Q: The target is ribosomal protein L7Ae from Lutispora thermophila, and the binder is a nanobody. The site poses a mixed chemical problem. Oily side chains (Ile45, Val49, Val56, Met88, Val91) sit among charged ones (Lys41, Lys42, Glu92), beside a strand whose backbone can form hydrogen bonds. A binder has to cover grease without stranding charge. Residues are numbered sequentially along each chain shown, not by an antibody scheme.

Target sequence: MLGMAYKAGQVVTGEDTTRNAIRKNRVKLLIIAEDASDNTKKRFINSSVYYNVPYVICLTKIEMSRSLGQKIRSVAGIIDEGIAKYLMNLVENCV

Starting binder sequence: QVQLVESGGGLVQTGDSLRLSCAASGRTSSRYDMGWFRQAPGKERELVAAILDDNGDPYYADFAKGRFTISRDNAKNMLYLRMSSLKPEDTAVYYCAAWRRGLFSTNEEYINYWGQGTQVTVSS

Predicted starting complex, target first:
Amino acid sequence: MLGMAYKAGQVVTGEDTTRNAIRKNRVKLLIIAEDASDNTKKRFINSSVYYNVPYVICLTKIEMSRSLGQKIRSVAGIIDEGIAKYLMNLVENCV
Amino acid sequence: QVQLVESGGGLVQTGDSLRLSCAASGRTSSRYDMGWFRQAPGKERELVAAILDDNGDPYYADFAKGRFTISRDNAKNMLYLRMSSLKPEDTAVYYCAAWRRGLFSTNEEYINYWGQGTQVTVSS
């Protein structure tokens, strides 16, 4: 799911890119890796709450990189509202 | 299951301080984060403060920064909100809330448990 959404331009990754997208209200769901550093978690949780973006702490950095076909990433921002809702309904697998 | 009961609300004057308490029924699972929301008359319920997942610092809404302090006592299953320098615009029903750790939305979509609310009224 994430890999195809990423190729379709419906997912942003990378801390700076994702932070900017959150500030511009483009992100509909923020995914924060379970093994992200405490500073990364704090920074992105605070941003998501401030900008009213739902977040989920799910997947290791390795699992996220495999899903995206990308470098090791701590965060991913879902741009598409439909994909975000679908993923939120699946969140029980992460908790 | 978790039940949440707020207390400590009341009528106070501008500039006063007040401490709200929230008792969780039985043991609070380590799987839940907690926070405070409020709803003023004619307005939507809004986040006041939260103790989120592995974040070391609590989150505060802009209107609460510097005036309100949230704290959690896991041994007693208590959540607290100390409010100082209260203003008439802080008048609202204050709600304790709990949700599964690692999943949160300010639009309340993923809140699992709500208290009944406690009224805080700040007069001029």

How does the starting design meet this surface?

A: Every structure and every verdict on binding here is computed; none comes from an experiment. In the model, two binder loops do the work. In CDR2, Leu52 covers target Ile45, Asp54 and Asp57 form salt bridges with target Lys41 and Lys42, and Tyr59 lies against target Asn46 and Val49. In CDR3, Arg100 touches target Val95, Leu103 sits on Val56 and Val91, Phe104 on Val49 and Tyr55, Ser105 on Pro54, and Tyr110 on Met88. Thr106 contacts Val49 and hydrogen-bonds to Asn52. The backbones of binder Gly102 and Phe104 pair with those of target Ile57 and Tyr55. This design is the first template.

Q: Take a candidate with two replacements in CDR2: asparagine 55 to tyrosine and tyrosine 59 to glycine. What happens?

A: In the template, Asn55 makes only slight contact with target Lys42, while Tyr59 covers Asn46 and Val49. The candidate ranks worse, so the template is unchanged. The model gives neither new residue a reliable position. Glycine has no side chain to replace the ring lost at 59, which may contribute, but the pair cannot be separated here.

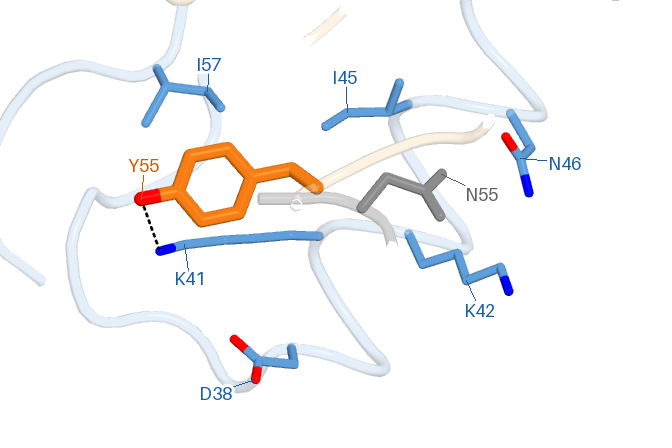
Asparagine 55 to tyrosine, near target Lys41, Lys42, Ile45 and Asn46, with the old side chain gray, the new one orange and the target's residues blue. Only one of the repeated predictions is pictured each time, with dashes for its possible hydrogen bonds; the text follows the consensus of the predictions, so the two can differ.

Q: What about a single replacement, leucine 52 to isoleucine?

A: Leu52 rests on target Ile45. With isoleucine there, the candidate is predicted to bind more weakly, and the template stays as it was. The pose of Ile52 is uncertain. The two side chains match in size and oiliness, so neither property explains the result, and the contacts do not either.

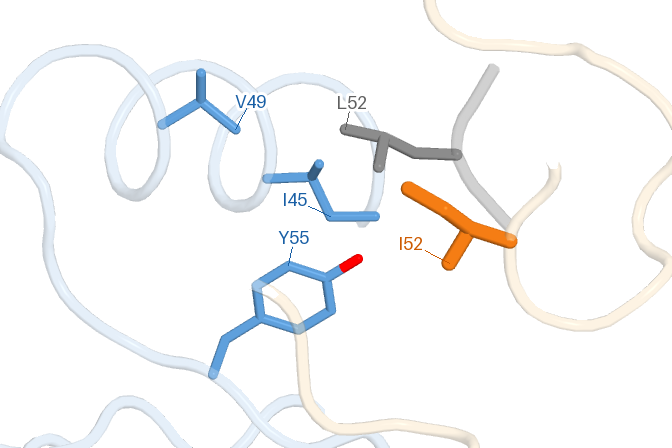
Leucine 52 to isoleucine, beside target Ile45, Val49 and Tyr55.

Q: And asparagine 55 to leucine, on the same template?

A: Asn55 has little to do in the template beyond brushing target Lys42. The candidate ranks about level with the template, so the replacement is not carried forward. Leu55 does gain contact with target Ile45 and Asn46. Elsewhere, binder Asp57 loses its contact and salt bridge with Lys42, and Tyr59 lets go of Asn46. A plausible reading is that new oily contact is offset by the lost charge pairing.

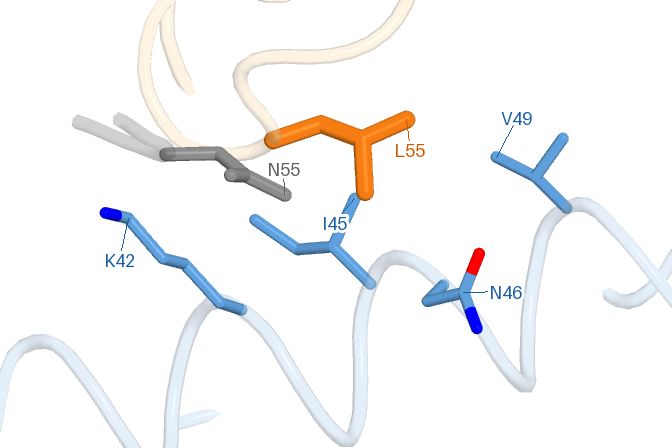
Asparagine 55 to leucine, facing target Lys42, Ile45, Asn46 and Val49.

Q: Suppose asparagine 55 becomes isoleucine while serine 105 becomes asparagine. How does that candidate fare?

A: These residues sit in different loops: Asn55 lies near target Lys42, and Ser105 lies against target Pro54. Together the replacements are predicted to impair binding, and the template holds. Neither new side chain has a dependable pose, and this candidate alone cannot say which replacement is at fault.

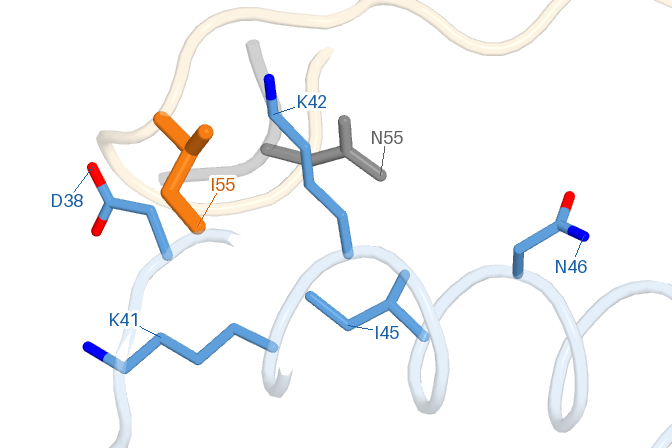
Asparagine 55 to isoleucine, near target Lys41, Lys42, Ile45 and Asn46.

Q: What does leucine 52 to threonine do?

A: It replaces the residue that covers target Ile45. The candidate ranks worse, and leucine remains in the template. No trustworthy contacts can be read for Thr52. Threonine is smaller and more polar than leucine, so it is probably a poorer partner for an oily isoleucine.

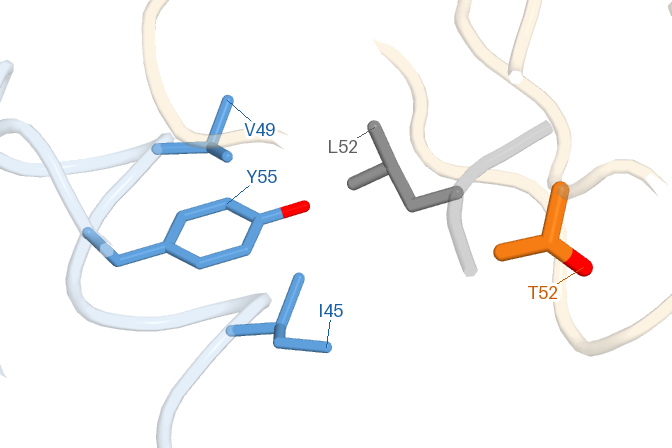
Leucine 52 to threonine, laid onto the earlier design's pose, with target Ile45, Val49 and Tyr55.

Q: Asparagine 55 to aspartate puts a negative charge near target Lys42. Does that matter?

A: Asn55 touches that lysine only lightly. The aspartate candidate is predicted to bind more weakly than the template, which is kept. Opposite charges should attract, yet the model shows no reliable pairing for Asp55. The contacts leave the result unexplained.

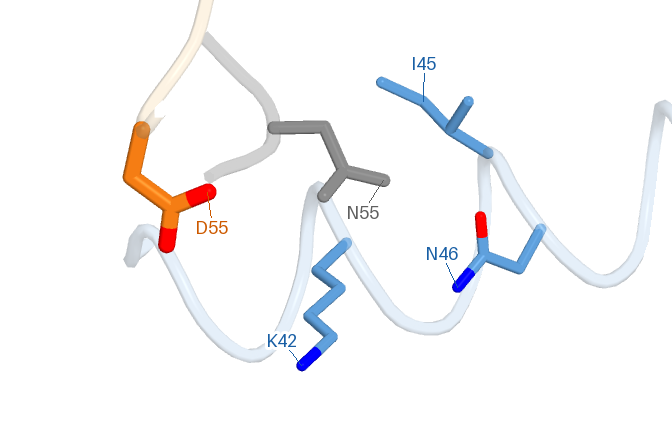
Asparagine 55 to aspartate, laid onto the earlier design's pose, with target Lys42, Ile45 and Asn46.

Q: Next, a pair: aspartate 54 to alanine and serine 105 to isoleucine.

A: Asp54 forms the salt bridge with target Lys41, and Ser105 sits against target Pro54. The candidate ranks worse, so both original residues stay. Neither newcomer is placed with confidence. Alanine cannot carry the charge that pairs with Lys41, which may be part of the cost, but the share owed to Ile105 is unknown.

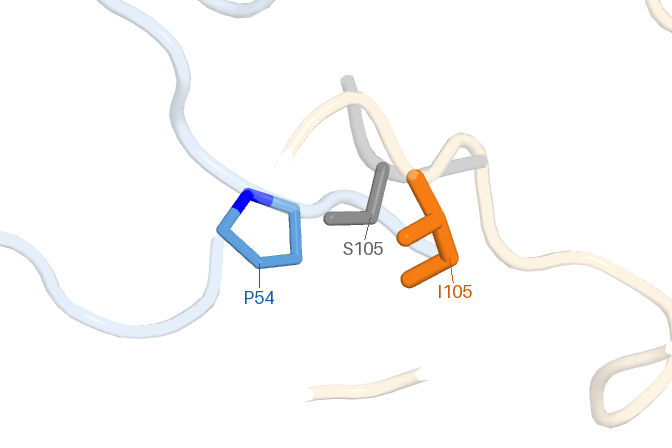
Serine 105 to isoleucine, next to target Pro54.

Q: Does arginine 100 to tryptophan give better cover at the edge of the site?

A: Arg100 contacts target Val95. Replacing it is predicted to impair binding, and the arginine stays in the template. The model does not settle on a position for Trp100. The change swaps a flexible, charged chain for a bulky aromatic one, but nothing in the contacts shows which difference matters.

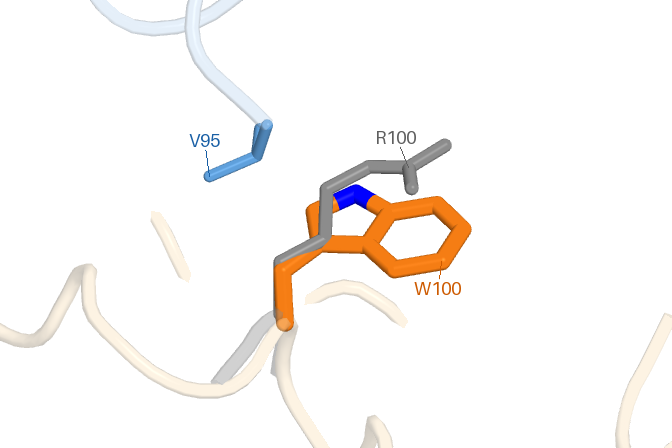
Arginine 100 to tryptophan, by target Val95.

Q: Back in CDR2, how about leucine 52 to histidine?

A: Once more the contact at stake is with target Ile45. The histidine candidate ranks below the template and is set aside. Its new side chain has no clear resting place. Histidine is more polar than leucine, so it likely suits this oily neighbor less well.

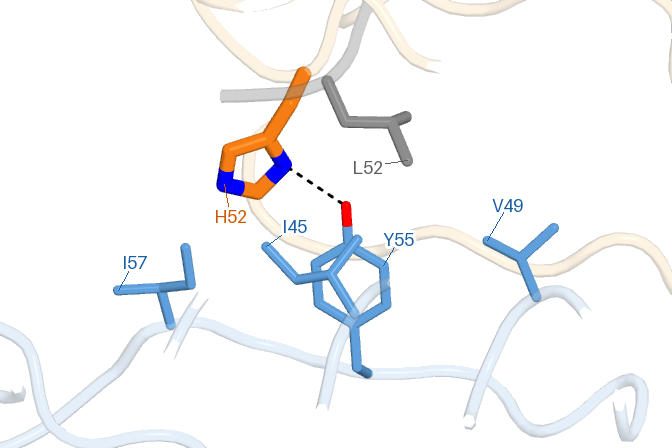
Leucine 52 to histidine, with target Ile45, Val49, Tyr55 and Ile57.

Q: Glycine 102 has no side chain. What if it becomes valine?

A: Gly102 contributes through its backbone, which hydrogen-bonds to the backbone of target Ile57. With valine, the candidate is predicted to bind more weakly, so glycine is retained. The model no longer places this residue reliably. The added bulk may disturb the backbone pairing.

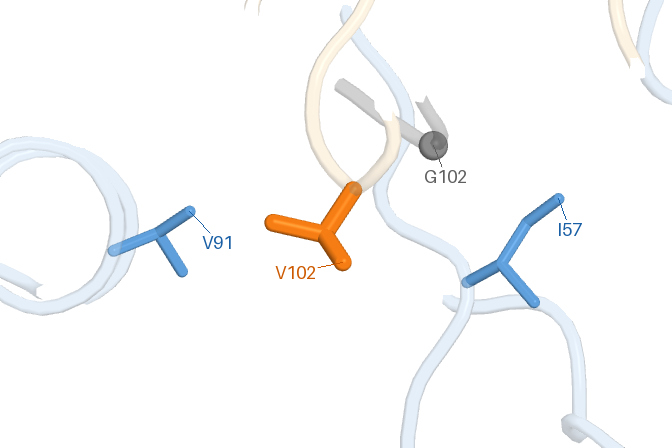
Glycine 102 to valine, near target Ile57 and Val91.

Q: What of tyrosine 59 to asparagine, with nothing else altered?

A: Tyr59 covers target Asn46 and Val49. The replacement ranks worse, and tyrosine keeps its place in the template. Asn59 has no dependable contacts in the model. It is smaller and lacks an aromatic ring, so it probably covers less of Val49.

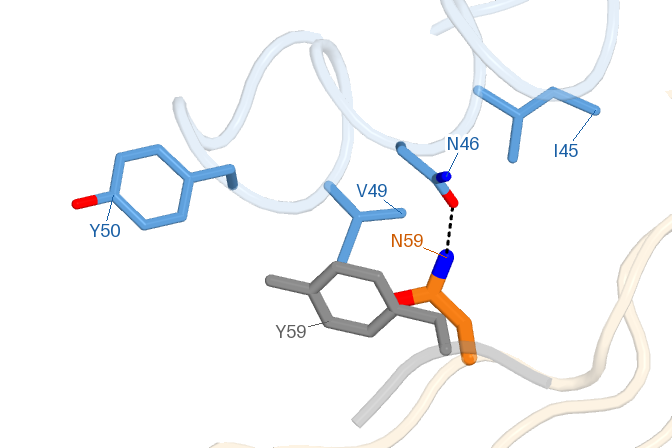
Tyrosine 59 to asparagine, with target Ile45, Asn46, Val49 and Tyr50.

Q: And tyrosine 59 to serine?

A: The same target contacts, Asn46 and Val49, are in play. Serine here is predicted to impair binding, and the template does not change. The pose of Ser59 is also unreliable. Its side chain is far smaller than tyrosine's, which again suggests lost coverage.

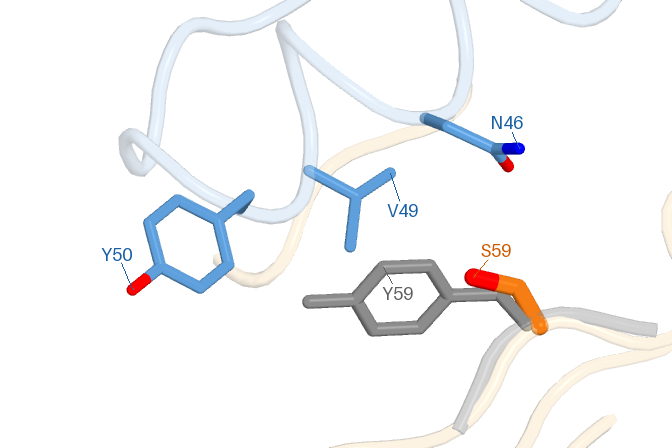
Tyrosine 59 to serine, laid onto the earlier design's pose, with target Asn46, Val49 and Tyr50.

Q: Phenylalanine 104 to tyrosine adds only a hydroxyl group. Is that tolerated?

A: Phe104 lies on target Val49 and Tyr55, and its backbone hydrogen-bonds to that of Tyr55. The tyrosine candidate ranks worse than the template, which keeps phenylalanine. No confident contacts emerge for Tyr104. The ring is retained, so the added polar group is the likelier problem beside oily Val49.

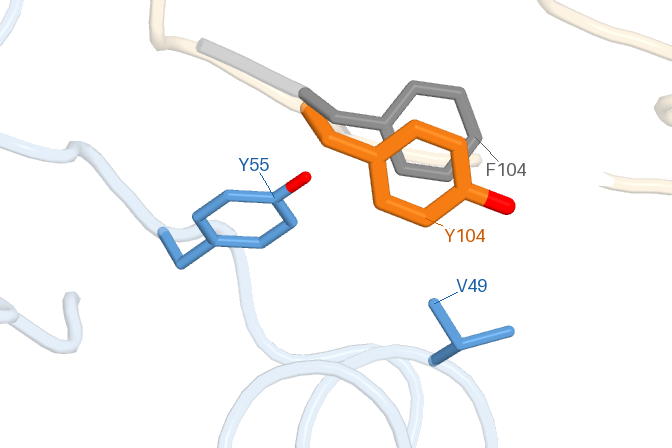
Phenylalanine 104 to tyrosine, against target Val49 and Tyr55.

Q: Now leucine 103 to arginine, a charged residue in place of an oily one.

A: Leu103 sits on target Val56 and Val91. The arginine candidate is predicted to bind more tightly than the template and replaces it, so Arg103 is carried forward. The new side chain keeps contact with Val56, reaches Met88 and Glu92, and forms a salt bridge with Glu92. Contacts from binder Arg100 to Val95 and from Thr106 to Val49 are lost. Pairing positive arginine with negative Glu92 is the probable gain.

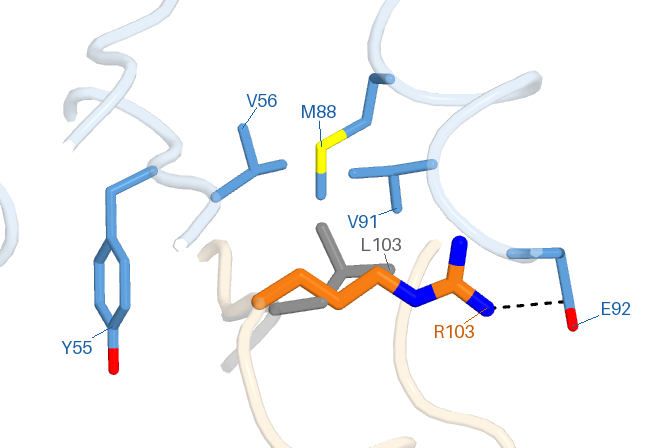
Leucine 103 to arginine, with target Tyr55, Val56, Met88, Val91 and Glu92.

Q: With Arg103 in the template, what does serine 105 to threonine do?

A: Ser105 rests against target Pro54. The threonine candidate ranks far worse, and serine remains. The model cannot place Thr105 with confidence. Threonine keeps the hydroxyl but is larger, so limited room at this position is a possible cause.

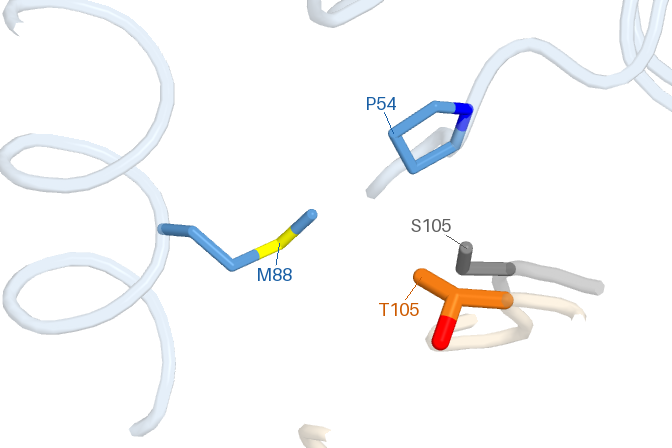
Serine 105 to threonine, with target Pro54 and Met88.

Q: Serine 105 to asparagine appeared earlier alongside another replacement. What does it do alone on the current template?

A: It too gives up the small side chain lying on target Pro54. By itself, it is predicted to bind far more weakly, and it is not adopted. No reliable pose is found for Asn105. Asparagine is also larger than serine, in keeping with a position that has little room to spare. The replacement is therefore harmful alone on this template, though the earlier pair remains unresolved.

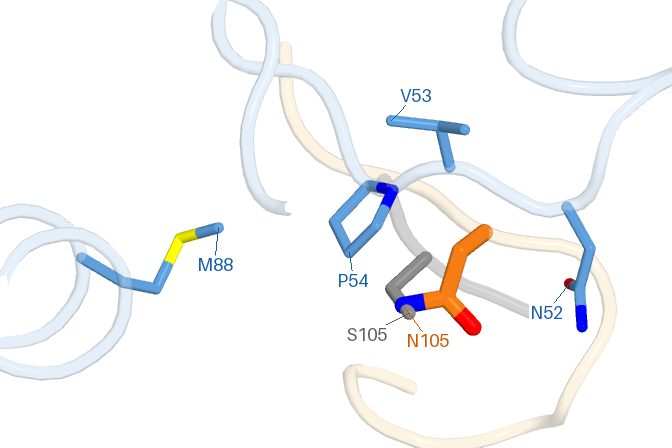
Serine 105 to asparagine, near target Asn52, Val53, Pro54 and Met88.

Q: What if phenylalanine 104 becomes isoleucine, which is oily but not aromatic?

A: At stake are the contacts with target Val49 and Tyr55, along with the backbone hydrogen bond to Tyr55. The candidate ranks far worse, so Phe104 stays. The isoleucine has no settled position. Since it is still oily, the loss of the aromatic ring is the more likely cause.

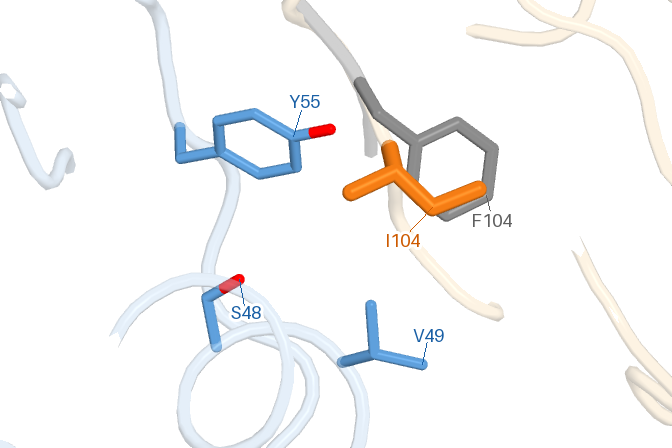
Phenylalanine 104 to isoleucine, with target Ser48, Val49 and Tyr55.

Q: And tyrosine 110 to phenylalanine, which removes a hydroxyl group?

A: Tyr110 lies on target Met88. The phenylalanine candidate is predicted to bind far more tightly and becomes the template, with Arg103 still in place. Phe110 holds Met88 and adds Val56. In CDR2, Asp54 now touches Ile57, and Asn55 touches Lys42 and Ile45. In exchange, Leu52 loses most of its contact with Ile45, and Arg103 loses its packing against Glu92. A less polar ring probably suits Met88 and Val56 better.

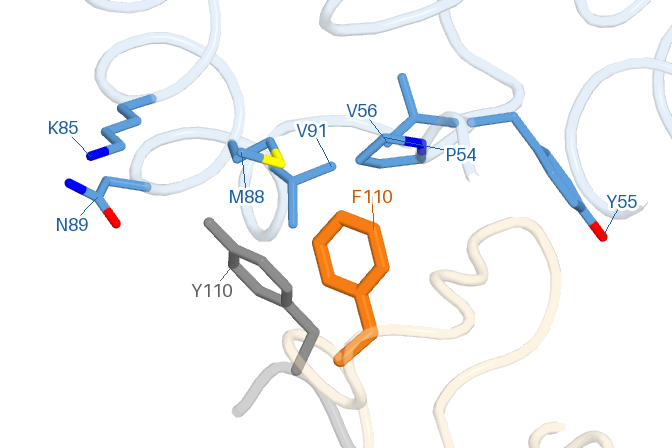
Tyrosine 110 to phenylalanine, with target Val56, Met88, Val91 and neighboring residues.

Q: On that template, consider leucine 52 to isoleucine together with asparagine 55 to leucine.

A: Leu52 now makes only faint contact with target Ile45, Val49 and Tyr55. Asn55 touches Lys42 and Ile45 and hydrogen-bonds to Asn46. The paired candidate ranks better than the template, and both replacements are carried forward. Ile52 sits on Ile45, while Leu55 covers Lys42, Ile45 and Asn46. The salt bridge from binder Asp57 to Lys42 disappears, as does a hydrogen bond from the Arg103 side chain to the backbone of Val91. More oily cover around Ile45 may outweigh those losses, but the gain belongs to the pair, not to either replacement alone.

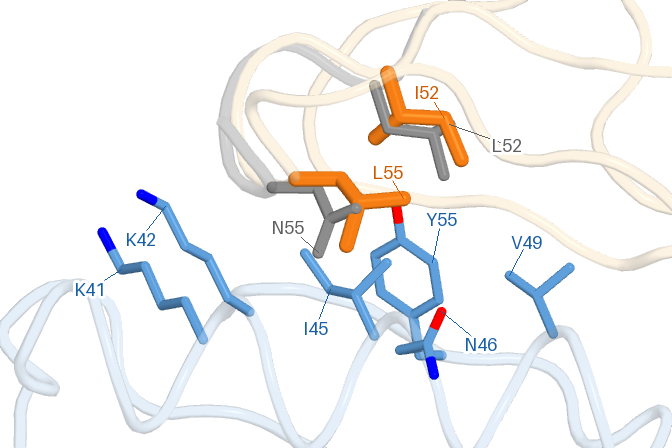
Leucine 52 to isoleucine and asparagine 55 to leucine, with target Lys42, Ile45, Asn46, Val49 and Tyr55.

Q: Which design stands as the best overall?

A: It is this one, carrying Ile52, Leu55, Arg103 and Phe110. It ranks far better than the starting design, and its modelled interface is confident. Whether it truly binds is unknown.

Best binder sequence: QVQLVESGGGLVQTGDSLRLSCAASGRTSSRYDMGWFRQAPGKERELVAAIIDDLGDPYYADFAKGRFTISRDNAKNMLYLRMSSLKPEDTAVYYCAAWRRGRFSTNEEFINYWGQGTQVTVSS

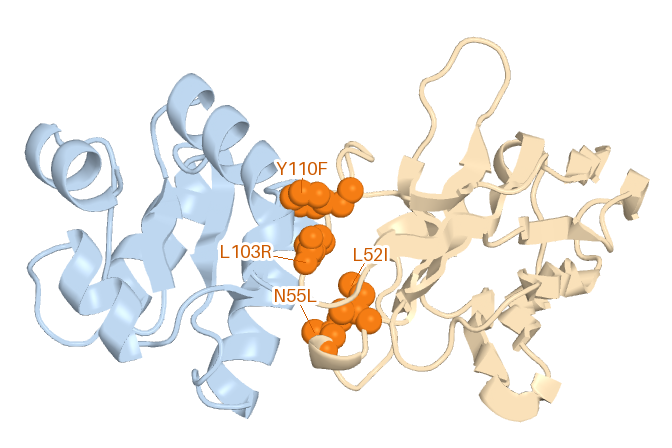
The whole final complex, with the target pale blue, the binder pale orange and the side chains that differ from the start shown as orange spheres.

Q: What, then, does this target want from a binder?

A: The predictions favor an oily, aromatic center in CDR3. Position 104 needs phenylalanine against target Val49 and Tyr55: both a tyrosine and a nonaromatic isoleucine rank worse. Position 110 also favors phenylalanine, which covers Val56 and Met88 without tyrosine's hydroxyl.

Around that center, small residues matter. Gly102 keeps its backbone pairing with Ile57, and valine there is best avoided. Ser105 fits beside Pro54, while threonine and asparagine each rank far worse alone; isoleucine was tried only in a losing pair. Thr106, never varied, contacts Val49 and hydrogen-bonds to Asn52 in the final model.

At position 103, arginine is favored over leucine. Its salt bridge with Glu92 is the likely reason for the initial gain, but the final model shows it contacting Val56 and Val91 instead, so that explanation is incomplete. Tryptophan at 100 is disfavored, though the contact from Arg100 to Val95 is absent from the final model.

In CDR2, position 59 favors tyrosine over the smaller asparagine and serine. Position 52 calls for an oily side chain near Ile45, not threonine or histidine. Isoleucine there ranks worse alone on the starting design but better alongside Leu55 on the later template. Leucine at 55 is neutral by itself at the start, and aspartate is unfavorable despite nearby Lys42. The broader lesson is that a replacement's predicted value depends on its neighbors, so one that fails on one template may merit another look when its surroundings change.